Target, a G-type lysozyme inhibitor from Pseudomonadota: MKPSAFLCAALLFAGLGSLHAEGVRKAIQFPKGQSSATLAASVVRGETDRYDITANAGQTMTVSISSKEENAAFTIYQPGYKSVVDDGVPTITGPTLAGAGEGEDAMKWEGPLPASGKYLIEVGGTRGSASYKLTVTIK

Starting nanobody (VHH), numbered sequentially along its chain: QVQLQESGGGLVQAGGSLRLSCAASGNLRGYRITGWYRQAPGKEREFVAGIRHFSEYYADSVKGRFTISRDNAKNTVYLQMNSLKPEDTAVYYCAALLGSTDERYWGQGTQVTVSS

Predicted complex (target, then binder):
Amino acid sequence: MKPSAFLCAALLFAGLGSLHAEGVRKAIQFPKGQSSATLAASVVRGETDRYDITANAGQTMTVSISSKEENAAFTIYQPGYKSVVDDGVPTITGPTLAGAGEGEDAMKWEGPLPASGKYLIEVGGTRGSASYKLTVTIK
Amino acid sequence: QVQLQESGGGLVQAGGSLRLSCAASGNLRGYRITGWYRQAPGKEREFVAGIRHFSEYYADSVKGRFTISRDNAKNTVYLQMNSLKPEDTAVYYCAALLGSTDERYWGQGTQVTVSS
């Protein structure tokens, strides 16, 4: 029973490193007593890192991303986004936050949240692979 | 509505390179160029390369030879095609989606001919 769990974890680790267009997937959690989190990561060209964060309508969220070459950006989807397959290609569809939509290459966003639920922050490189710091604040 | 204009096709010898461009104009609200397809004579249109936000996807037959890229300021998506083979001969189409309805729109196509 227990040896199978380690084998599954090892296979997942190896598989995740090889998958097309998918980087890491994490839920953002704030340190105890805080309303902000900063993380540092790298995203490979052609892949995205995905971060979930749960929040309530009317809260103010701030998202910022920095990178040495200013080559990392994000898109923020509102609760209710979907993953669909278009001709064999995975696609996320759904409403985004104004100013942090697809193709806007946002590096900073601030505003009141329009809905309660799970938001998705997708991070990617705008000129190849990027190392970045992402800061999310909700208040 | 959105208009898509492909360019950069032509005649090239095997082993050569071409760069295709797909520019979008008109009412761009909610539309994004999603990638490239191709259709050879007597065959069905097939996926070549796609771009979704920052993610890039490639058909196996073109991996390592073709690179998709995007210039958001120009509303343009590019397909850099290197190490071209006669089998790459086709009409190349770009496609765009309206994100709210998943409606797909096509350009008129650009001919790529690779001579041996």

The site spanned several target strands and their neighboring loops. It included an acidic pair (D86, D87), a largely nonpolar stretch (V89, P90, T91), a patch of small residues (A73, V123, G124), and loops bearing R45 and E102. The starting nanobody met it with all three CDRs and part of its framework. All structures and binding outcomes described here came from calculation, and none was measured.

The first candidate combined H53→R and F54→Y in CDR2, and computed binding went down. In the parent, H53 had hydrogen-bonded to target Y77 and E102, while F54 lay against the small-residue patch. The candidate could not be placed reliably on the target, so its contacts were unknown and neither mutation could be singled out.

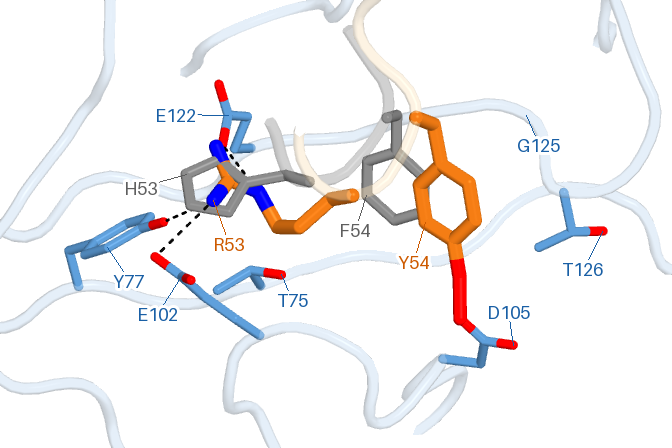
F54→Y and H53→R near target T75, Y77, E102 and E122, with old side chains in gray, new ones in orange and target residues in blue. These views use one predicted model apiece and draw its polar contacts as dashes; the description keeps to bonds found in a majority of the models.

R52→P, in CDR2, raised computed binding sharply. Proline gave up arginine's salt bridge with target D86 and hydrogen bond to T91, but still rested against V89 and T91. Binder S55 gained a backbone hydrogen bond to target T48, and binder S100 reached target G94. A compact ring that restricts the backbone may have settled the loop against this nonpolar stretch. This candidate became the parent.

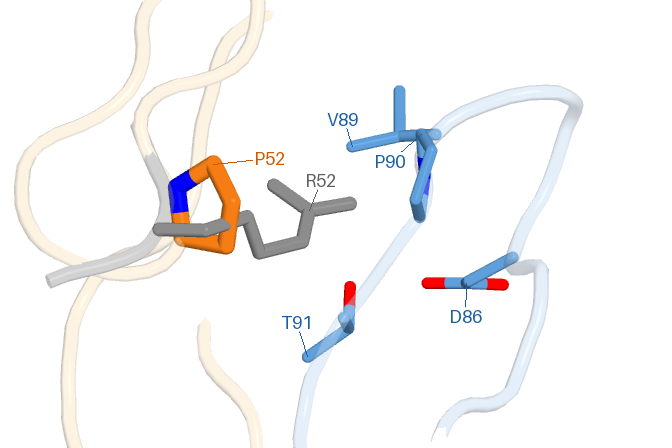
R52→P beside target D86, V89, P90 and T91.

With R104→V in CDR3, computed binding fell. Arginine had formed salt bridges with target D86 and D87, whereas valine made no lasting contact. The acidic pair had probably lost a useful countercharge.

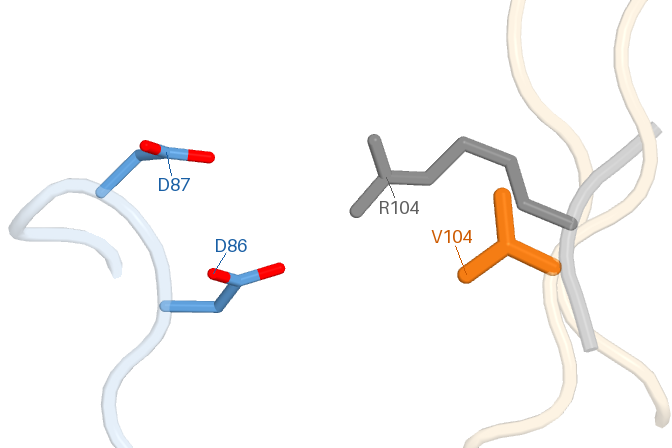
R104→V beside target D86 and D87.

F54→S brought a steep drop in computed binding. The phenyl ring had covered target A73, V123 and G124, but serine reached only G124. Hydrogen bonds from binder H53 to target E122 and from binder S55 to target T48 also disappeared, suggesting that the ring both covered the patch and steadied its neighbors.

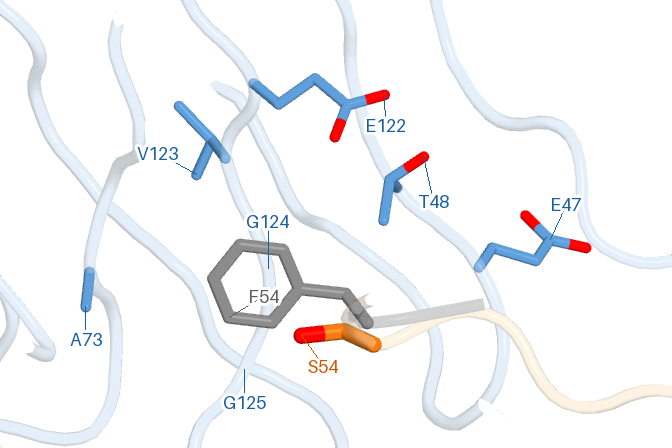
F54→S near target A73, V123 and G124.

Computed binding went down when P52→V was paired with Y58→P, both in CDR2. Valine retained the contact with target T91 but not V89, and binder R32 and S100 each lost a packing contact. Position 58 had no persistent contact in either form. Moving the proline may have reshaped the loop, although the two effects were not separated.

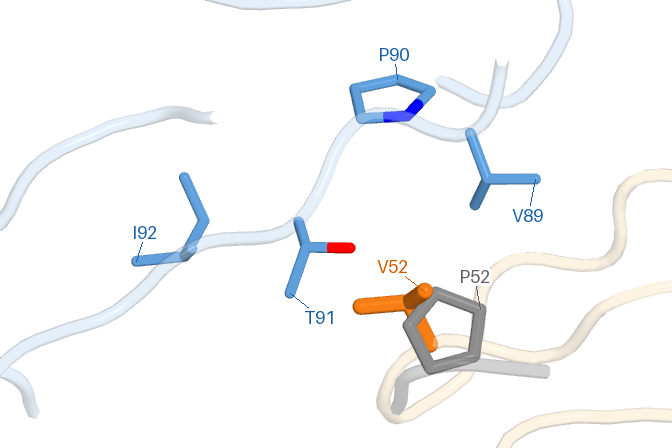
P52→V beside target V89, P90 and T91.

The CDR2 mutation Y57→W lowered computed binding. Tryptophan kept tyrosine's contacts with target V89 and P90 and added L19, but binder S55 lost its hydrogen bonds to target T48. The larger ring may have gained its extra reach by displacing the loop.

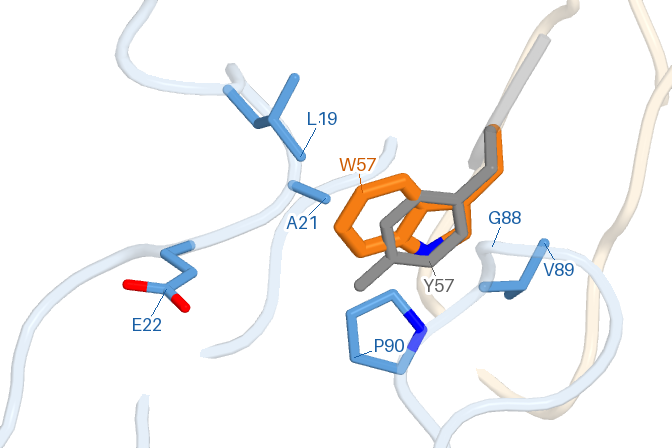
Y57→W near target L19, A21, V89 and P90.

For R32→I in CDR1 together with H53→Q, computed binding went up. Isoleucine stayed against target E102 without arginine's salt bridge. Glutamine also lay against E102, and hydrogen-bonded to target T75 where histidine had bonded to E122. The salt bridge thus appeared dispensable, though neither mutation could be credited alone. Both were carried forward.

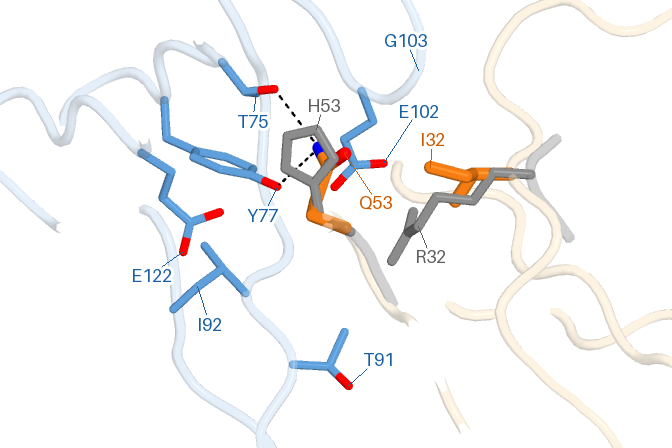
H53→Q and R32→I near target T75, E102 and E122.

Combining F54→L with L97→T in CDR3 sent computed binding far down. L54 touched target G124 and T126 but left A73 and V123, and T97 lost leucine's marginal contacts with target D86 and T91. Binder S55 also lost hydrogen bonds to target A21 and T48. The pattern resembled that of F54→S, although the mutation at 97 may have contributed.

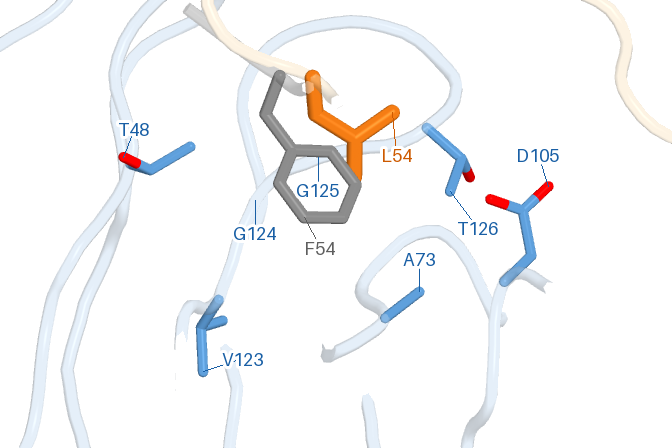
F54→L near target A73, V123, G124 and T126.

D102→L, in CDR3, increased computed binding. Aspartate had only grazed target T93, whereas leucine settled against it, although binder P52 lost contact with target T91. Trading a negative charge for a nonpolar side chain plausibly suited a surface rich in acidic residues. The mutation joined the parent.

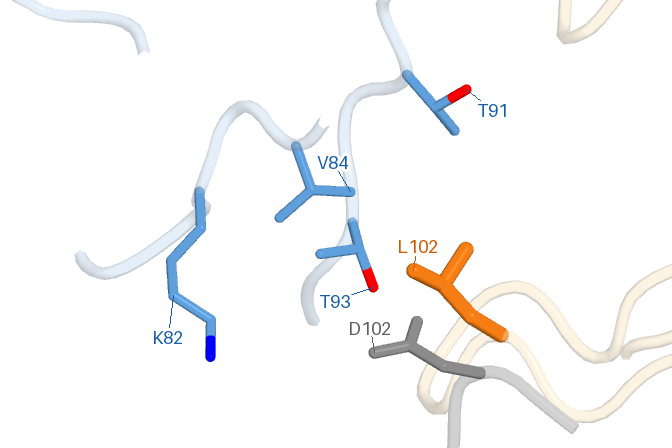
D102→L near target V84, T91 and T93.

Computed binding dropped heavily with F54→V and R104→G. The pair removed both the ring over target A73, V123 and G124 and the charge facing D86 and D87. No dependable binding arrangement emerged, so the loss could not be divided between them.

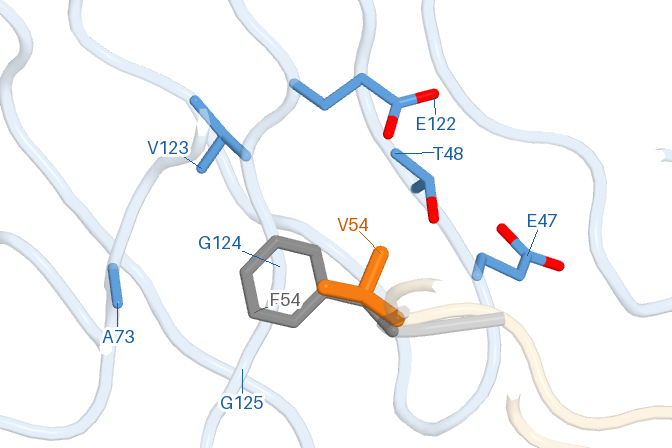
F54→V, laid onto the parent's pose, near target A73, V123 and G124.

L97→V left computed binding essentially unchanged. Leucine had merely brushed target D86 and valine made no lasting contact, so little seemed to depend on this side chain.

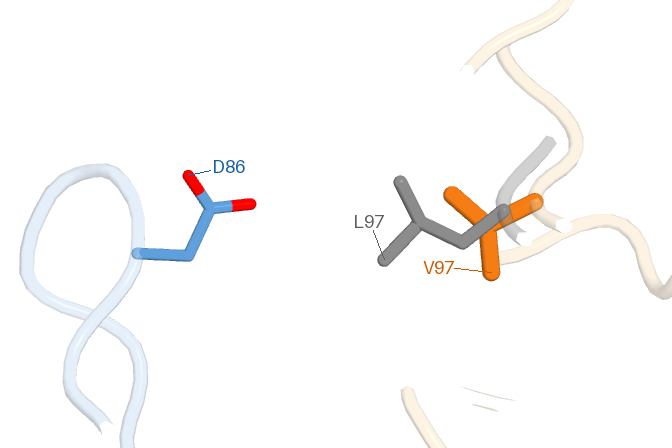
L97→V near target D86.

After R104→K, computed binding stayed about level. Lysine reproduced both of arginine's salt bridges with target D86 and D87. Together with the valine result, this suggested that a positive charge on a long side chain was the important feature. The parent kept arginine.

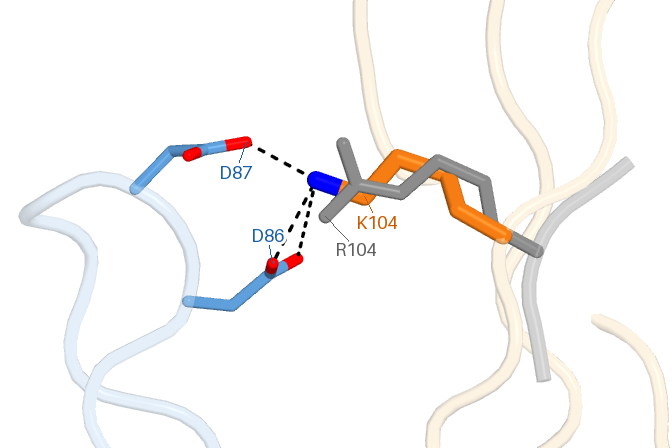
R104→K beside target D86 and D87.

T101→S, in CDR3, made no appreciable difference to computed binding. Neither side chain engaged the target consistently, and the mutation was not retained.

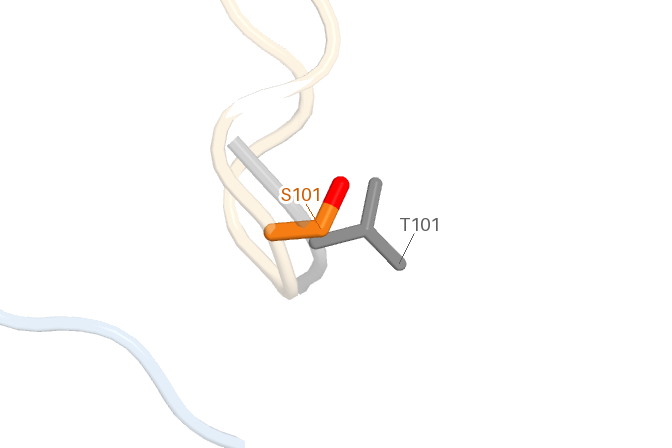
T101→S, with no target residue close enough to be drawn.

Q53→Y caused a large fall in computed binding. Tyrosine lay against target T75, E102 and G103 and hydrogen-bonded to the G103 backbone, but glutamine's hydrogen bond to T75 was gone. The lost bond or the bulkier ring may have been responsible, though the contacts alone did not explain so large a loss.

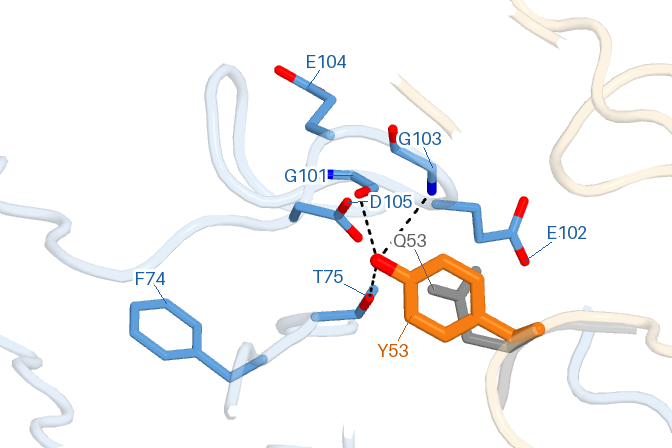
Q53→Y near target T75, E102 and G103.

Under Y57→V, computed binding went down steeply. Tyrosine had spanned target A21, V89 and P90, while valine touched H20 and V89. Binder S55 again lost its hydrogen bonds to target T48, and binder I32 left target E102. Since a larger and a smaller residue had both disturbed S55, tyrosine's size probably helped position CDR2.

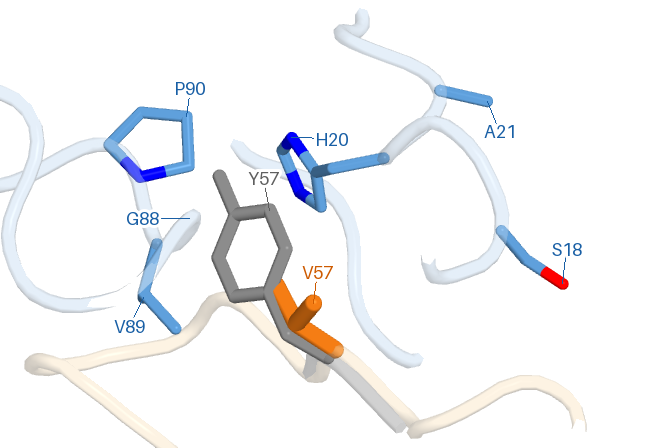
Y57→V near target H20, A21, V89 and P90.

G99→L in CDR3, combined with R104→K, raised computed binding. Glycine had only skirted target T93, G94 and E102, whereas leucine rested against E102, although binder L102 lost its contact with target T93. K104 preserved the salt bridges with target D86 and D87. Because R104→K alone had been neutral in the same parent, the gain most likely came from L99, perhaps through contact with the glutamate's nonpolar stem. Both mutations were kept.

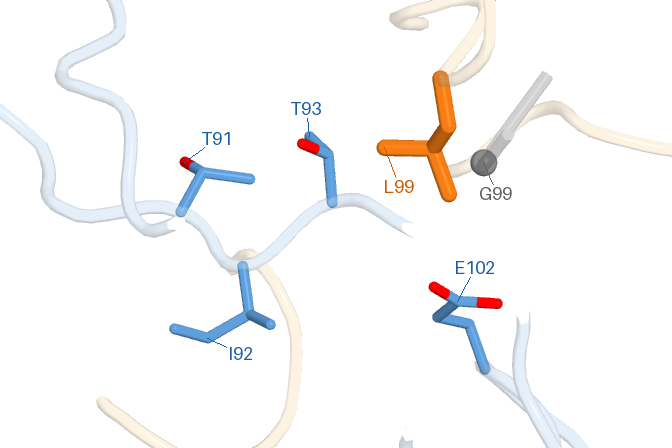
G99→L near target T91, I92, T93 and E102.

That candidate was the best overall, with computed binding far above that of the starting nanobody and a confidently predicted interface. It carried R32→I, R52→P, H53→Q, G99→L, D102→L and R104→K.

Final sequence: QVQLQESGGGLVQAGGSLRLSCAASGNLRGYIITGWYRQAPGKEREFVAGIPQFSEYYADSVKGRFTISRDNAKNTVYLQMNSLKPEDTAVYYCAALLLSTLEKYWGQGTQVTVSS

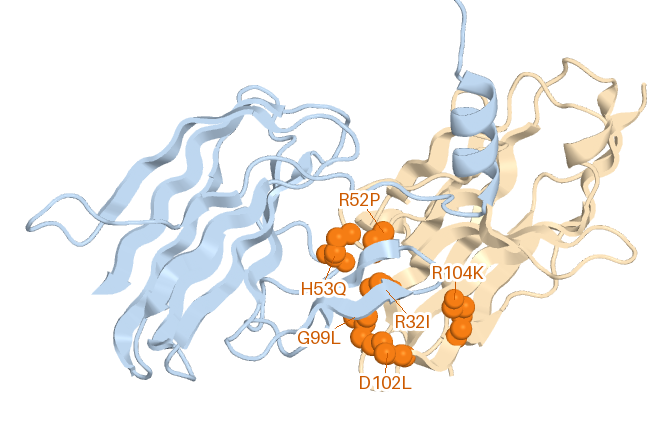
The whole final complex, with the target in pale blue, the binder in pale orange and side chains that differ from the start as orange spheres.

The predictions favored an interface centered on CDR2, with proline at 52 against target V89, phenylalanine at 54 over A73, V123 and G124, and tyrosine at 57 across A21, V89 and P90. At 53 they favored glutamine, hydrogen-bonded to target T75, over tyrosine. The target's D86 and D87 called for arginine or lysine at binder position 104. Nonpolar side chains were favored around the site: leucine at 99 and isoleucine at 32 (the latter introduced only with Q53) against target E102, and leucine at 102, which ended up against target V84. Conservative changes at 97 and 101 mattered little. Binder Y37, F47, E56, I68 and N72 also contacted the target but were never varied.

The changes to avoid, by these predictions, were shrinking F54, making residue 57 larger or smaller, placing tyrosine at 53, and removing the charge at 104. Additional contacts were no guarantee of better computed binding, and several losses coincided with broken hydrogen bonds between binder S55 and target T48.